Target, a MarR family transcriptional regulator from Fulvivirgaceae: MLYSIRDVYRIKNIDIEPNWHFVFLILKDHKTRTMSEMAEAFQLSQPAVVKIINKMKKRGYIDIVQDGHDNRKRQLRLSKKAVDLLPMFETIWSAGQLSIRQMLQDNEQFLAELESLEQQLQHKSFNERILTNLKCQEK

Starting binder, a nanobody (VHH): QVQLQESGGGLVQAGGSLRLSCAASGSILEIYDVGWYRQAPGKQRELVAVIAIVGTRYADSVKGRFTISRDNAKNTVYLQMDSLRPEDTAVYYCNALRLGLFVRYYWGQGTQVTVSS

In silico complex, binder last:
């Protein structure tokens, strides 16, 4: 993929991953969220969100606000580094979303196919489909 | 699953105003690029306005008359339509688009706007 968002990050010397932008957006403007709130908003499992947050914390983008005795109730917020860089990241993300809308503007069939694929993945994940088919091949 | 519900359509005289609402459930619209589209009878659906992460964008036919805005506390995006013309008559749809591991997009069911001369 010659023009993926990861390539834009590499060209611009930006050390974030393509799937981190939701975290920046949900926490901007001094917001805080728990892991479970983020998992719900992103429609991801909590372990998947934890992996993303741990990487972002290691890169200096996330601070943890202590919230009593329960780690699941800990509040996450953007670090100063994240807040300072956010305007540049937002410019890139907005260009990416505009690019997708331009590609989709004349292609209703493509939109329908994307929606169908997402529905199929929500119903049964790709990994589950592979495992099912492996079992059928063994019989 | 994100569900979008448009409201605020109706019949209005030319020169009048309407405000459409797109309210979401199942996710936070704040992390979405939200667009308003319209489809007149016998025509293709066309993009009218977009509120992105940064900035807004309008079709040339509605610039200066329509304003898109967002209220994150109400999880709602608005389209303020002023100086309405009969050619603005259409079903108006909102659409939410999000980048990520997978592209996610959702459509509302639409709301009718009719502008009488």
């Amino acid at each position: 993929m010659l023009y993926s968002i990861r390539d834009v990050y590499r060209i611009k010397n930006i050390d974030i991953e393509p799937n981190w932008h939701f975290v920046f957006l949900i926490l901007k403007d001094h917001k805080t969220r728990t892991m479970s709130e983020m998992a719900e908003a992103f429609q991801l499992s909590q372990p998947a969100v934890v992996k993303i947050i741990n990487k972002m914390k290691k890169r200096g983008y996330i601070d943890i606000v202590q919230d009593g005795h329960d780690n699941r109730k800990r509040q996450l917020r953007l670090s100063k580094k994240a807040v300072d860089l956010l305007p540049m990241f937002e410019t890139i993300w907005s260009a990416g979303q505009l690019s997708i809308r331009q590609m989709l503007q004349d292609n209703e069939q493509f939109l329908a196919e994307l929606e169908s694929l997402e529905q199929q993945l929500q119903h049964k994940s790709f990994n589950e489909r592979i495992l099912t088919n492996l079992k059928c091949q063994e019989k | 699953q994100v569900q979008l519900q448009e409201s605020g359509g109706g019949l209005v005289q030319a020169g009048g105003s309407l405000r459409l609402s797109c309210a979401a459930s199942g996710s936070i619209l704040e992390i979405y690029d939200v667009g308003w589209y319209r489809q007149a009878p016998g025509k293709q659906r066309e993009l009218v306005a977009v509120i992105a992460i940064v900035g807004t964008r309008y079709a040339d036919s509605v610039k200066g008359r329509f304003t898109i805005s967002r209220d994150n506390a109400k999880n709602t995006v608005y389209l303020q339509m002023d100086s309405l013309r009969p050619e603005d008559t259409a079903v108006y749809y909102c659409n939410a688009l999000r980048l990520g591991l997978f592209v996610r997009y959702y459509w509302g069911q639409g709301t009718q706007v009719t502008v009488s001369s």

The site was a largely helical surface of the target, mixing hydrophobic side chains with polar and charged ones. The starting nanobody could not be placed on the target with confidence. Every structure and every effect on binding described here was computed, not measured.

Residues are numbered sequentially along each chain, not by an antibody scheme. Each mutant was built on the best design so far, the incumbent, and compared with it.

## Mutant 1: positions 55 and 101

Following the mutations Gly55 to Ala in CDR2 and Leu101 to Trp in CDR3, predicted binding to the target was enhanced. The model now gave a defined pose, with the binder's Trp101 against the target's Asn19, Phe22, Phe42, Leu44 and Ile52. Ala55 only grazed the target's Ser94 and Leu98. A broad indole ring suits such an aromatic, greasy pocket, making Trp101 the likelier cause, although the mutations were not tested separately. This mutant became the incumbent.

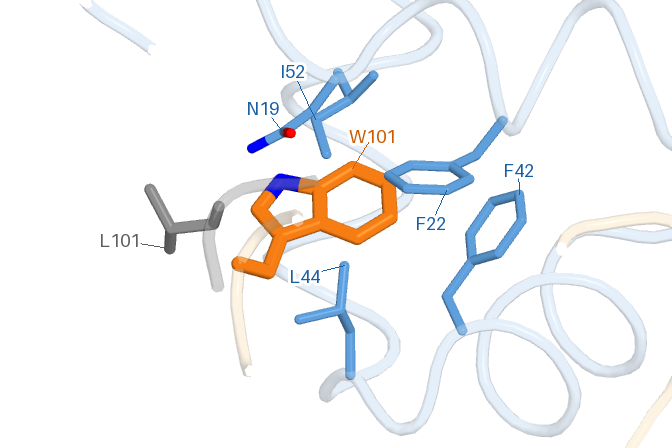
Leu101 to Trp beside the target's Asn19, Phe22, Phe42, Leu44 and Ile52, with the old side chain in gray, the new one in orange and target residues in blue. These views use one predicted model apiece and draw its polar contacts as dashes; the text counts only contacts that most of the models share.

## Mutant 2: positions 95, 105 and 106

The binder was altered in CDR3 by Asn95 to Tyr, Tyr105 to Lys and Tyr106 to Asp. Its predicted grip was thereby greatly loosened. Asn95 had hydrogen-bonded to the target's Arg101, Tyr105 had rested on the target's Glu108, and Tyr106 had brushed its Glu115. No reliable pose remained. Crowding at position 95, loss of the ring at 105 or an acid near Glu115 could each have contributed. The incumbent stayed.

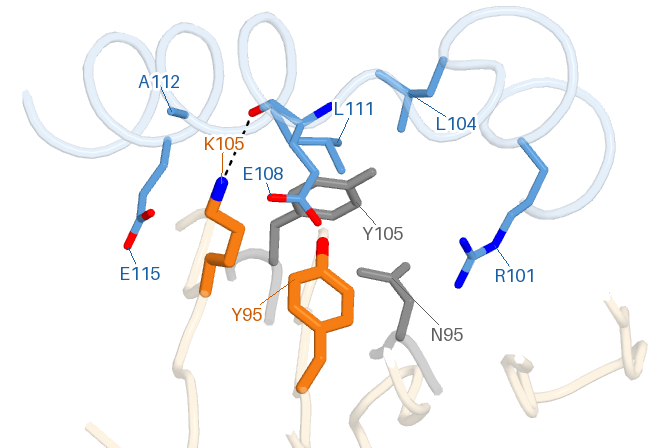
Tyr105 to Lys and Asn95 to Tyr, with target residues including Arg101, Glu108, Leu111 and Glu115.

## Mutant 3: position 103

What Val103 to Lys did, basically, was sharply reduce predicted binding. This CDR3 valine had packed against the target's Leu114 and Glu118, with a backbone hydrogen bond to the latter. Lysine might seem a natural partner for that glutamate, but the model could no longer place the binder with confidence, and the mutation was dropped. The spot probably suited a compact hydrophobic group better than a long, charged one.

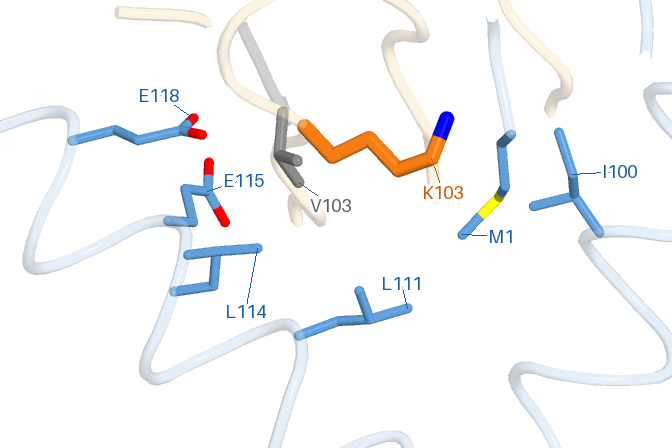
Val103 to Lys, laid onto the earlier design's pose, near the target's Leu111, Leu114, Glu115 and Glu118.

## Mutant 4: position 34

The modelled grip of the Val34 to Asp variant loosened greatly. Val34, in CDR1, had made only glancing contact with the target's Arg101, too little to explain why the pose became uncertain. This position usually faces a nanobody's core, so a buried charge may have disturbed the binder itself. Valine was kept.

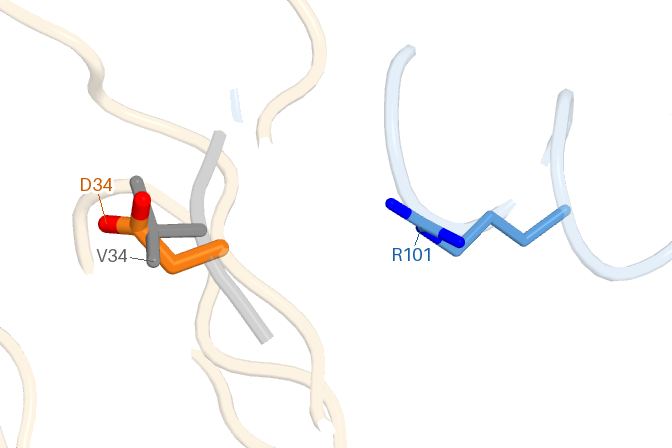
Val34 to Asp, with the target's Arg101.

## Mutant 5: position 106

Tyr106 to Leu, within CDR3 of the binder, favored predicted binding. The tyrosine had just reached the target's Glu115, and the leucine made no consistent contact with the target, so the contacts did not account for the gain. The mutant became the incumbent.

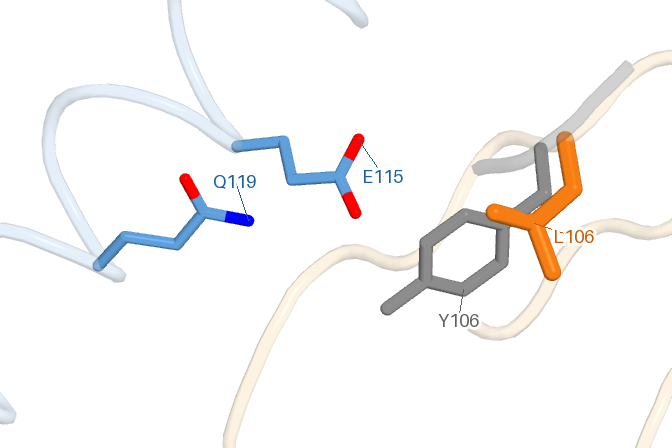
Tyr106 to Leu, with the target's Glu115 and Gln119.

## Mutant 6: positions 101 and 105

Status of Trp101 to Leu with Tyr105 to Ala: predicted affinity fell far below the incumbent's. Trp101 had occupied the pocket around the target's Phe22 and Phe42, while Tyr105 had lain against its Glu108 and Leu111. With both rings gone, no dependable pose emerged, plausibly because the smaller side chains covered too little surface. Neither mutation was kept.

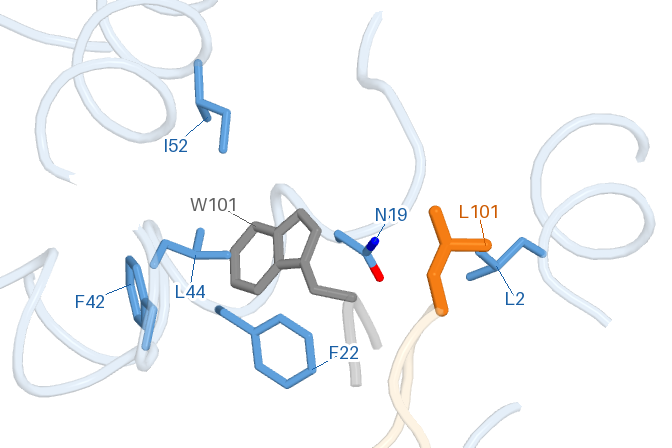
Trp101 to Leu, laid onto the earlier design's pose, with target residues including Asn19, Phe22, Phe42, Leu44 and Ile52.

## Mutant 7: positions 101 and 105

Following Trp101 to Leu and Tyr105 to Asp, predicted binding was greatly reduced. The same aromatic contacts were given up, and the pose was again uncertain. Aspartate might also have been repelled by the target's Glu108, but the alanine version had fared badly without any such charge. The incumbent held.

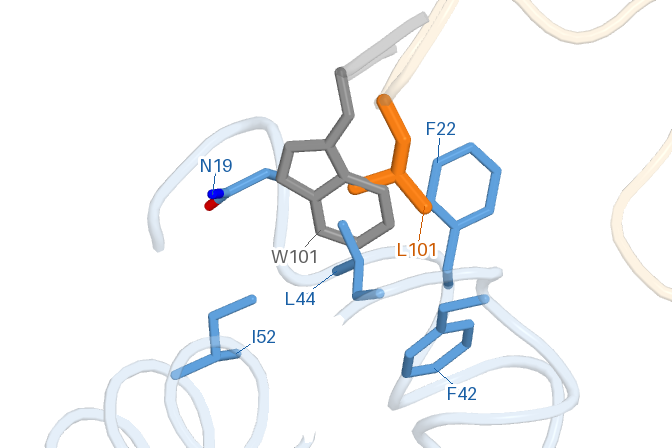
Trp101 to Leu among the target's Asn19, Phe22, Phe42, Leu44 and Ile52.

## Mutant 8: positions 31 and 33

The binder was altered in CDR1 by Ile31 to Leu and Asp33 to Ser. Its predicted grip was thereby tightened. Leu31 kept isoleucine's contacts with the target's Phe22 and Phe42 and also reached its Leu25. Ser33 traded aspartate's salt bridge with the target's Arg101 for a hydrogen bond, retained the backbone bond to that arginine, and packed against the target's Gln97.

Nearby, the binder's Ile53 and Asn95 gained backbone hydrogen bonds to the target's Gln97 and Arg101, respectively, while CDR2 contacts with its Ser94 were reshuffled. A better overall fit may have outweighed the lost salt bridge. Both mutations were carried forward.

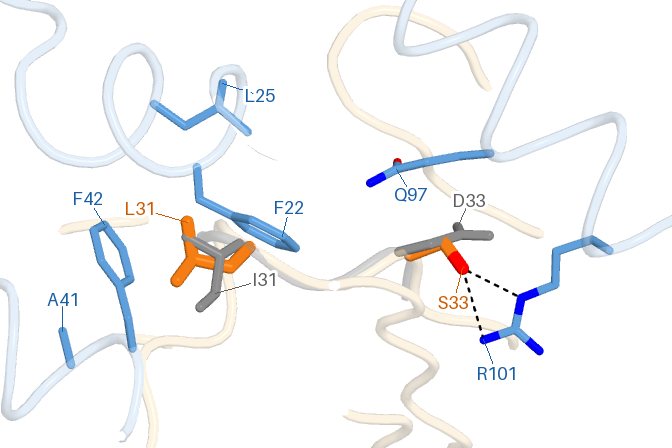
Ile31 to Leu and Asp33 to Ser, with the target's Phe22, Leu25, Phe42, Gln97 and Arg101.

## Mutant 9: positions 50 and 106

What Val50 to Trp and Leu106 to Asn did, basically, was leave predicted binding about as it was. In CDR2, Val50 had touched the target's Arg101, and tryptophan extended over its Leu98, Gln102 and Gln105 as well. Asn106 had no lasting target contact. Elsewhere, the binder's Phe102 reached the target's Glu118, but Ile28 left the target's Ile26 and Asn95 lost its backbone bond to the target's Arg101. Gains and losses may have cancelled, and the incumbent stayed.

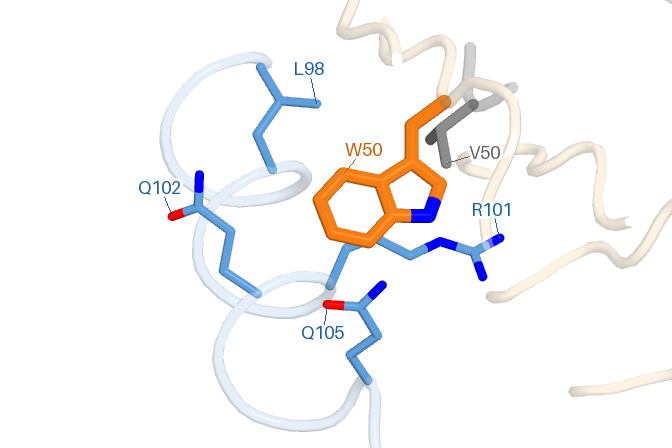
Val50 to Trp, with the target's Leu98, Arg101, Gln102 and Gln105.

## Mutant 10: positions 54, 95 and 102

The modelled grip of the variant with Val54 to Asn, Asn95 to Asp and Phe102 to Gly tightened. In CDR2, Asn54 preserved valine's packing on the target's Glu90 and backbone bond to its Ser94, and added a side-chain hydrogen bond to that serine. In CDR3, Asp95 replaced hydrogen bonds to the target's Arg101 with a salt bridge, though it sat near the like-charged Glu108 of the target.

Gly102 gave up phenylalanine's packing on the target's Gln43 and Leu44 and only skimmed its Glu118. The binder's Leu97 also lost contact with the target's Arg101, and Glu30 came near the target's Asp29. The new polar pairings were plausible sources of the gain, but none was tested alone. All three mutations passed into the new incumbent.

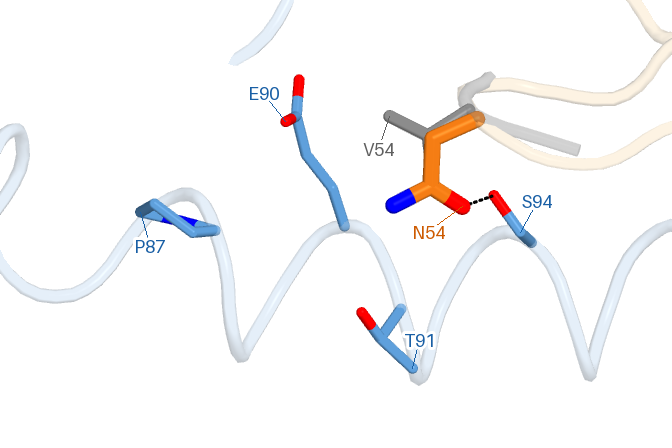
Val54 to Asn, with the target's Pro87, Glu90, Thr91 and Ser94.

## Mutant 11: position 30

Glu30 to Ile, within CDR1, had a roughly neutral influence on predicted binding. Glutamate had formed salt bridges with the target's Lys28 and Lys31 while lying near its Asp29. Isoleucine instead packed on the target's Leu25 and Lys28, and the binder's Val103 gained packing on the target's Glu118. New packing and relief from repulsion apparently made up for the salt bridges. Glu30 was retained.

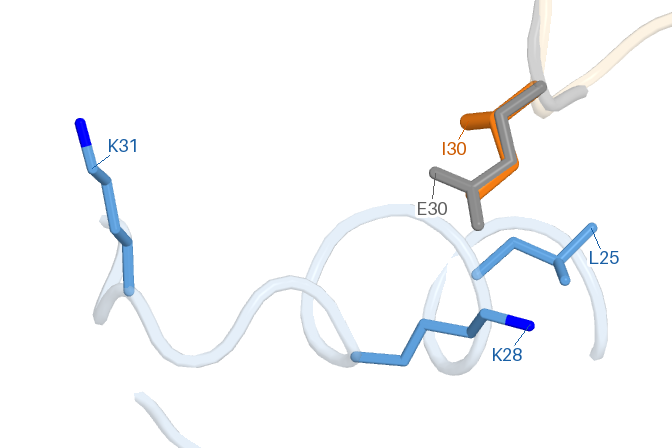
Glu30 to Ile, with the target's Leu25, Lys28 and Lys31.

## Mutant 12: positions 30, 95 and 99

Status of Glu30 to Asp, Asp95 to Ile and Leu99 to Pro: predicted affinity was greatly diminished, and the incumbent stayed. No trustworthy pose was found. Isoleucine could not replace Asp95's salt bridge to the target's Arg101, and proline may have distorted CDR3 where Leu99 had packed on the target's Ile100. These seemed likelier causes than the shorter acid at position 30, which had already tolerated a larger change.

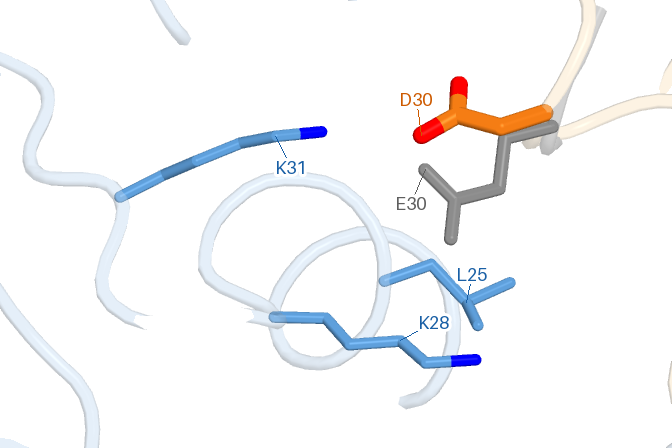
Glu30 to Asp, laid onto the earlier design's pose, with the target's Leu25, Lys28 and Lys31.

## Mutant 13: positions 98 and 105

Following Arg98 to Phe and Tyr105 to Phe in CDR3, predicted binding was reduced. Phe98 still packed on the target's Phe22 but could not supply arginine's hydrogen bond to the backbone of the target's Ala41. Phe105 touched the target's Leu111 and Glu115, but lost tyrosine's contact with its Ala112 and the backbone bond to Glu115. CDR2 shifted too, with Ile53 losing backbone bonds to the target's Ser94 and Gln97 while Ala52 gained one to Ser94. The net loss of hydrogen bonding may explain the decline. Neither mutation was adopted.

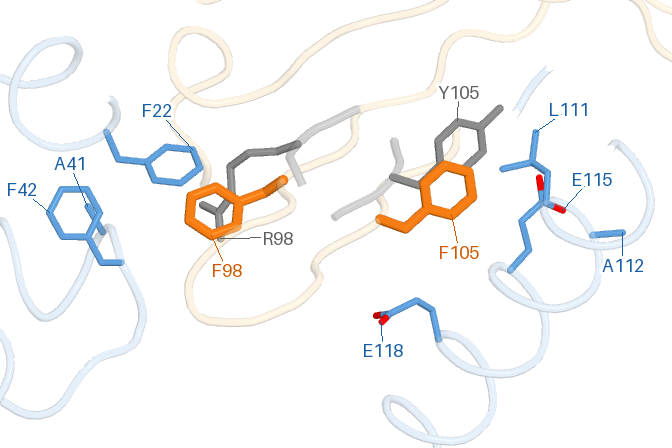
Tyr105 to Phe and Arg98 to Phe, with target residues including Phe22, Ala41, Leu111, Ala112 and Glu115.

## Mutant 14: positions 57 and 106

The binder was altered by Arg57 to Asn in CDR2 and Leu106 to Tyr in CDR3. Its predicted grip was thereby kept much as it was. Arginine had packed on the target's Leu98 and Gln102, which the shorter asparagine hardly reached. Tyr106 hydrogen-bonded to the target's Glu115, where leucine had no regular contact. Ile53 again lost its backbone bonds, while Ala52 and Asn54 gained bonds to the target's Ser94 and Glu90, respectively. These exchanges seemed to balance, and the incumbent remained.

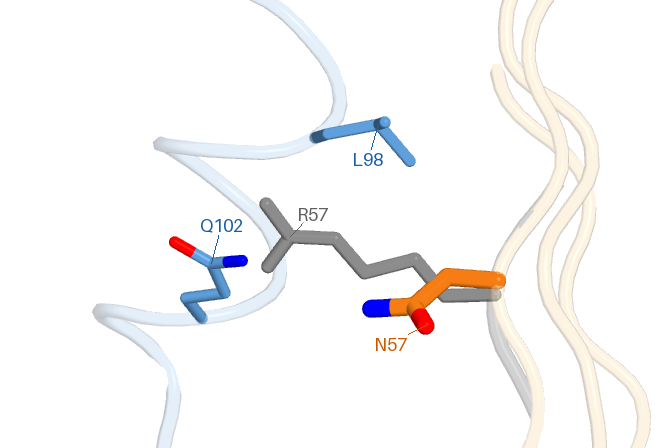
Arg57 to Asn, with the target's Leu98 and Gln102.

## Mutant 15: positions 28 and 106

What Ile28 to Leu and Leu106 to Tyr did, basically, was leave predicted binding near the incumbent's. In CDR1, leucine packed on the target's Ile26 just as isoleucine had, suggesting that either shape sufficed. Tyr106 made only a faint contact with the target's Glu115. The binder's Glu30 exchanged its salt bridge to the target's Lys28 for one to Arg33 and moved away from Asp29. Neither mutation was carried forward.

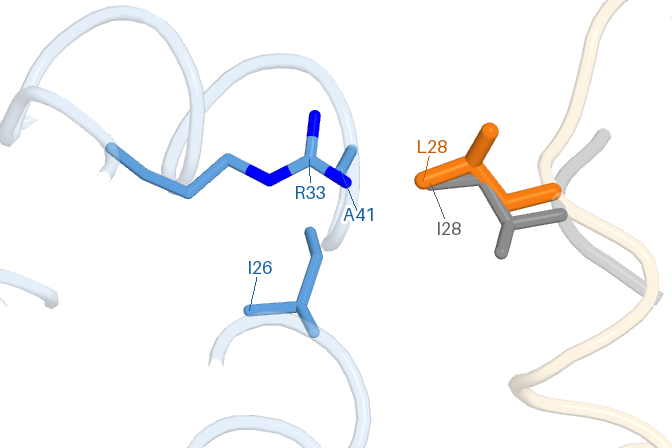
Ile28 to Leu, with the target's Ile26, Arg33 and Ala41.

## Mutant 16: positions 101 and 105

The modelled grip of the variant with Trp101 to Leu and Tyr105 to Asn loosened drastically. Trp101 had filled the pocket at the target's Phe22 and Phe42, and Tyr105 had engaged its Leu111, Ala112 and Glu115. Neither replacement held a stable contact, and renewed packing of the binder's Leu97 on the target's Arg101 did not compensate. As in mutants 6 and 7, both rings were removed together, so their separate contributions remained unknown. The incumbent stood.

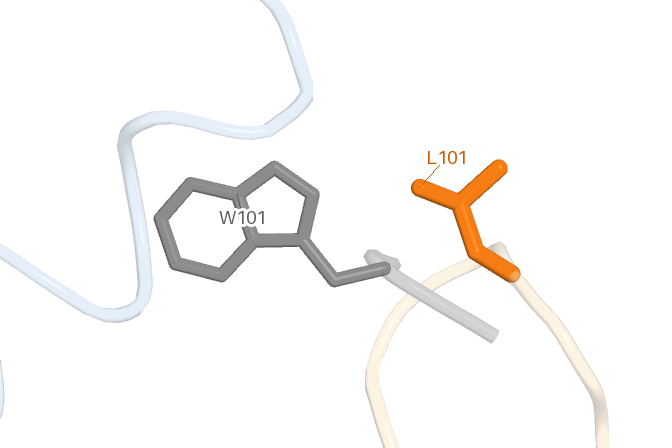
Trp101 to Leu, with the old binder laid onto the new pose and no target residue close enough to be drawn.

## The final design

The best design was mutant 10, which had a confidently modelled interface and far better predicted binding than the start. It carried Ile31 to Leu, Asp33 to Ser, Val54 to Asn, Gly55 to Ala, Asn95 to Asp, Leu101 to Trp, Phe102 to Gly and Tyr106 to Leu.

Final sequence: QVQLQESGGGLVQAGGSLRLSCAASGSILELYSVGWYRQAPGKQRELVAVIAINATRYADSVKGRFTISRDNAKNTVYLQMDSLRPEDTAVYYCDALRLGWGVRYLWGQGTQVTVSS

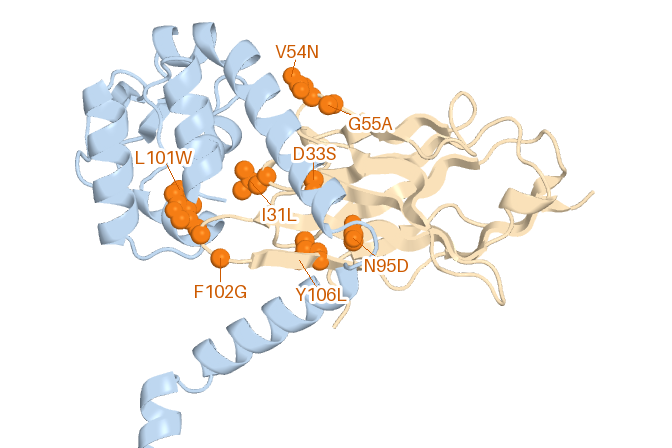
The whole final complex, with the target in pale blue, the binder in pale orange and side chains that differ from the start as orange spheres.

## What the target wanted

The predictions favored hydrophobic cover around the target's Phe22 and Phe42, supplied by tryptophan at binder position 101 and leucine at 31. They also favored keeping Tyr105 against the target's Leu111, Arg98 within reach of its Ala41 backbone, and a compact hydrophobic residue at binder position 103.

Around the target's Arg101, the favored design used small polar partners, Ser33 and Asp95, alongside a hydrogen bond from the framework's Tyr37. In CDR2, Ile53 packed against the target's Leu25 and Trp93, and Asn54 hydrogen-bonded to its Ser94. Binder positions 28, 30, 50, 57 and 106 appeared more tolerant.

The predictions most clearly disfavored lysine at binder position 103, aspartate at 34, and removing the rings at 101 and 105 together. Combinations with tyrosine or isoleucine at 95, or proline at 99, also fared very poorly, and phenylalanine at both 98 and 105 was a milder loss. An opposite charge nearby on the target was not, by itself, enough to make a mutation favorable.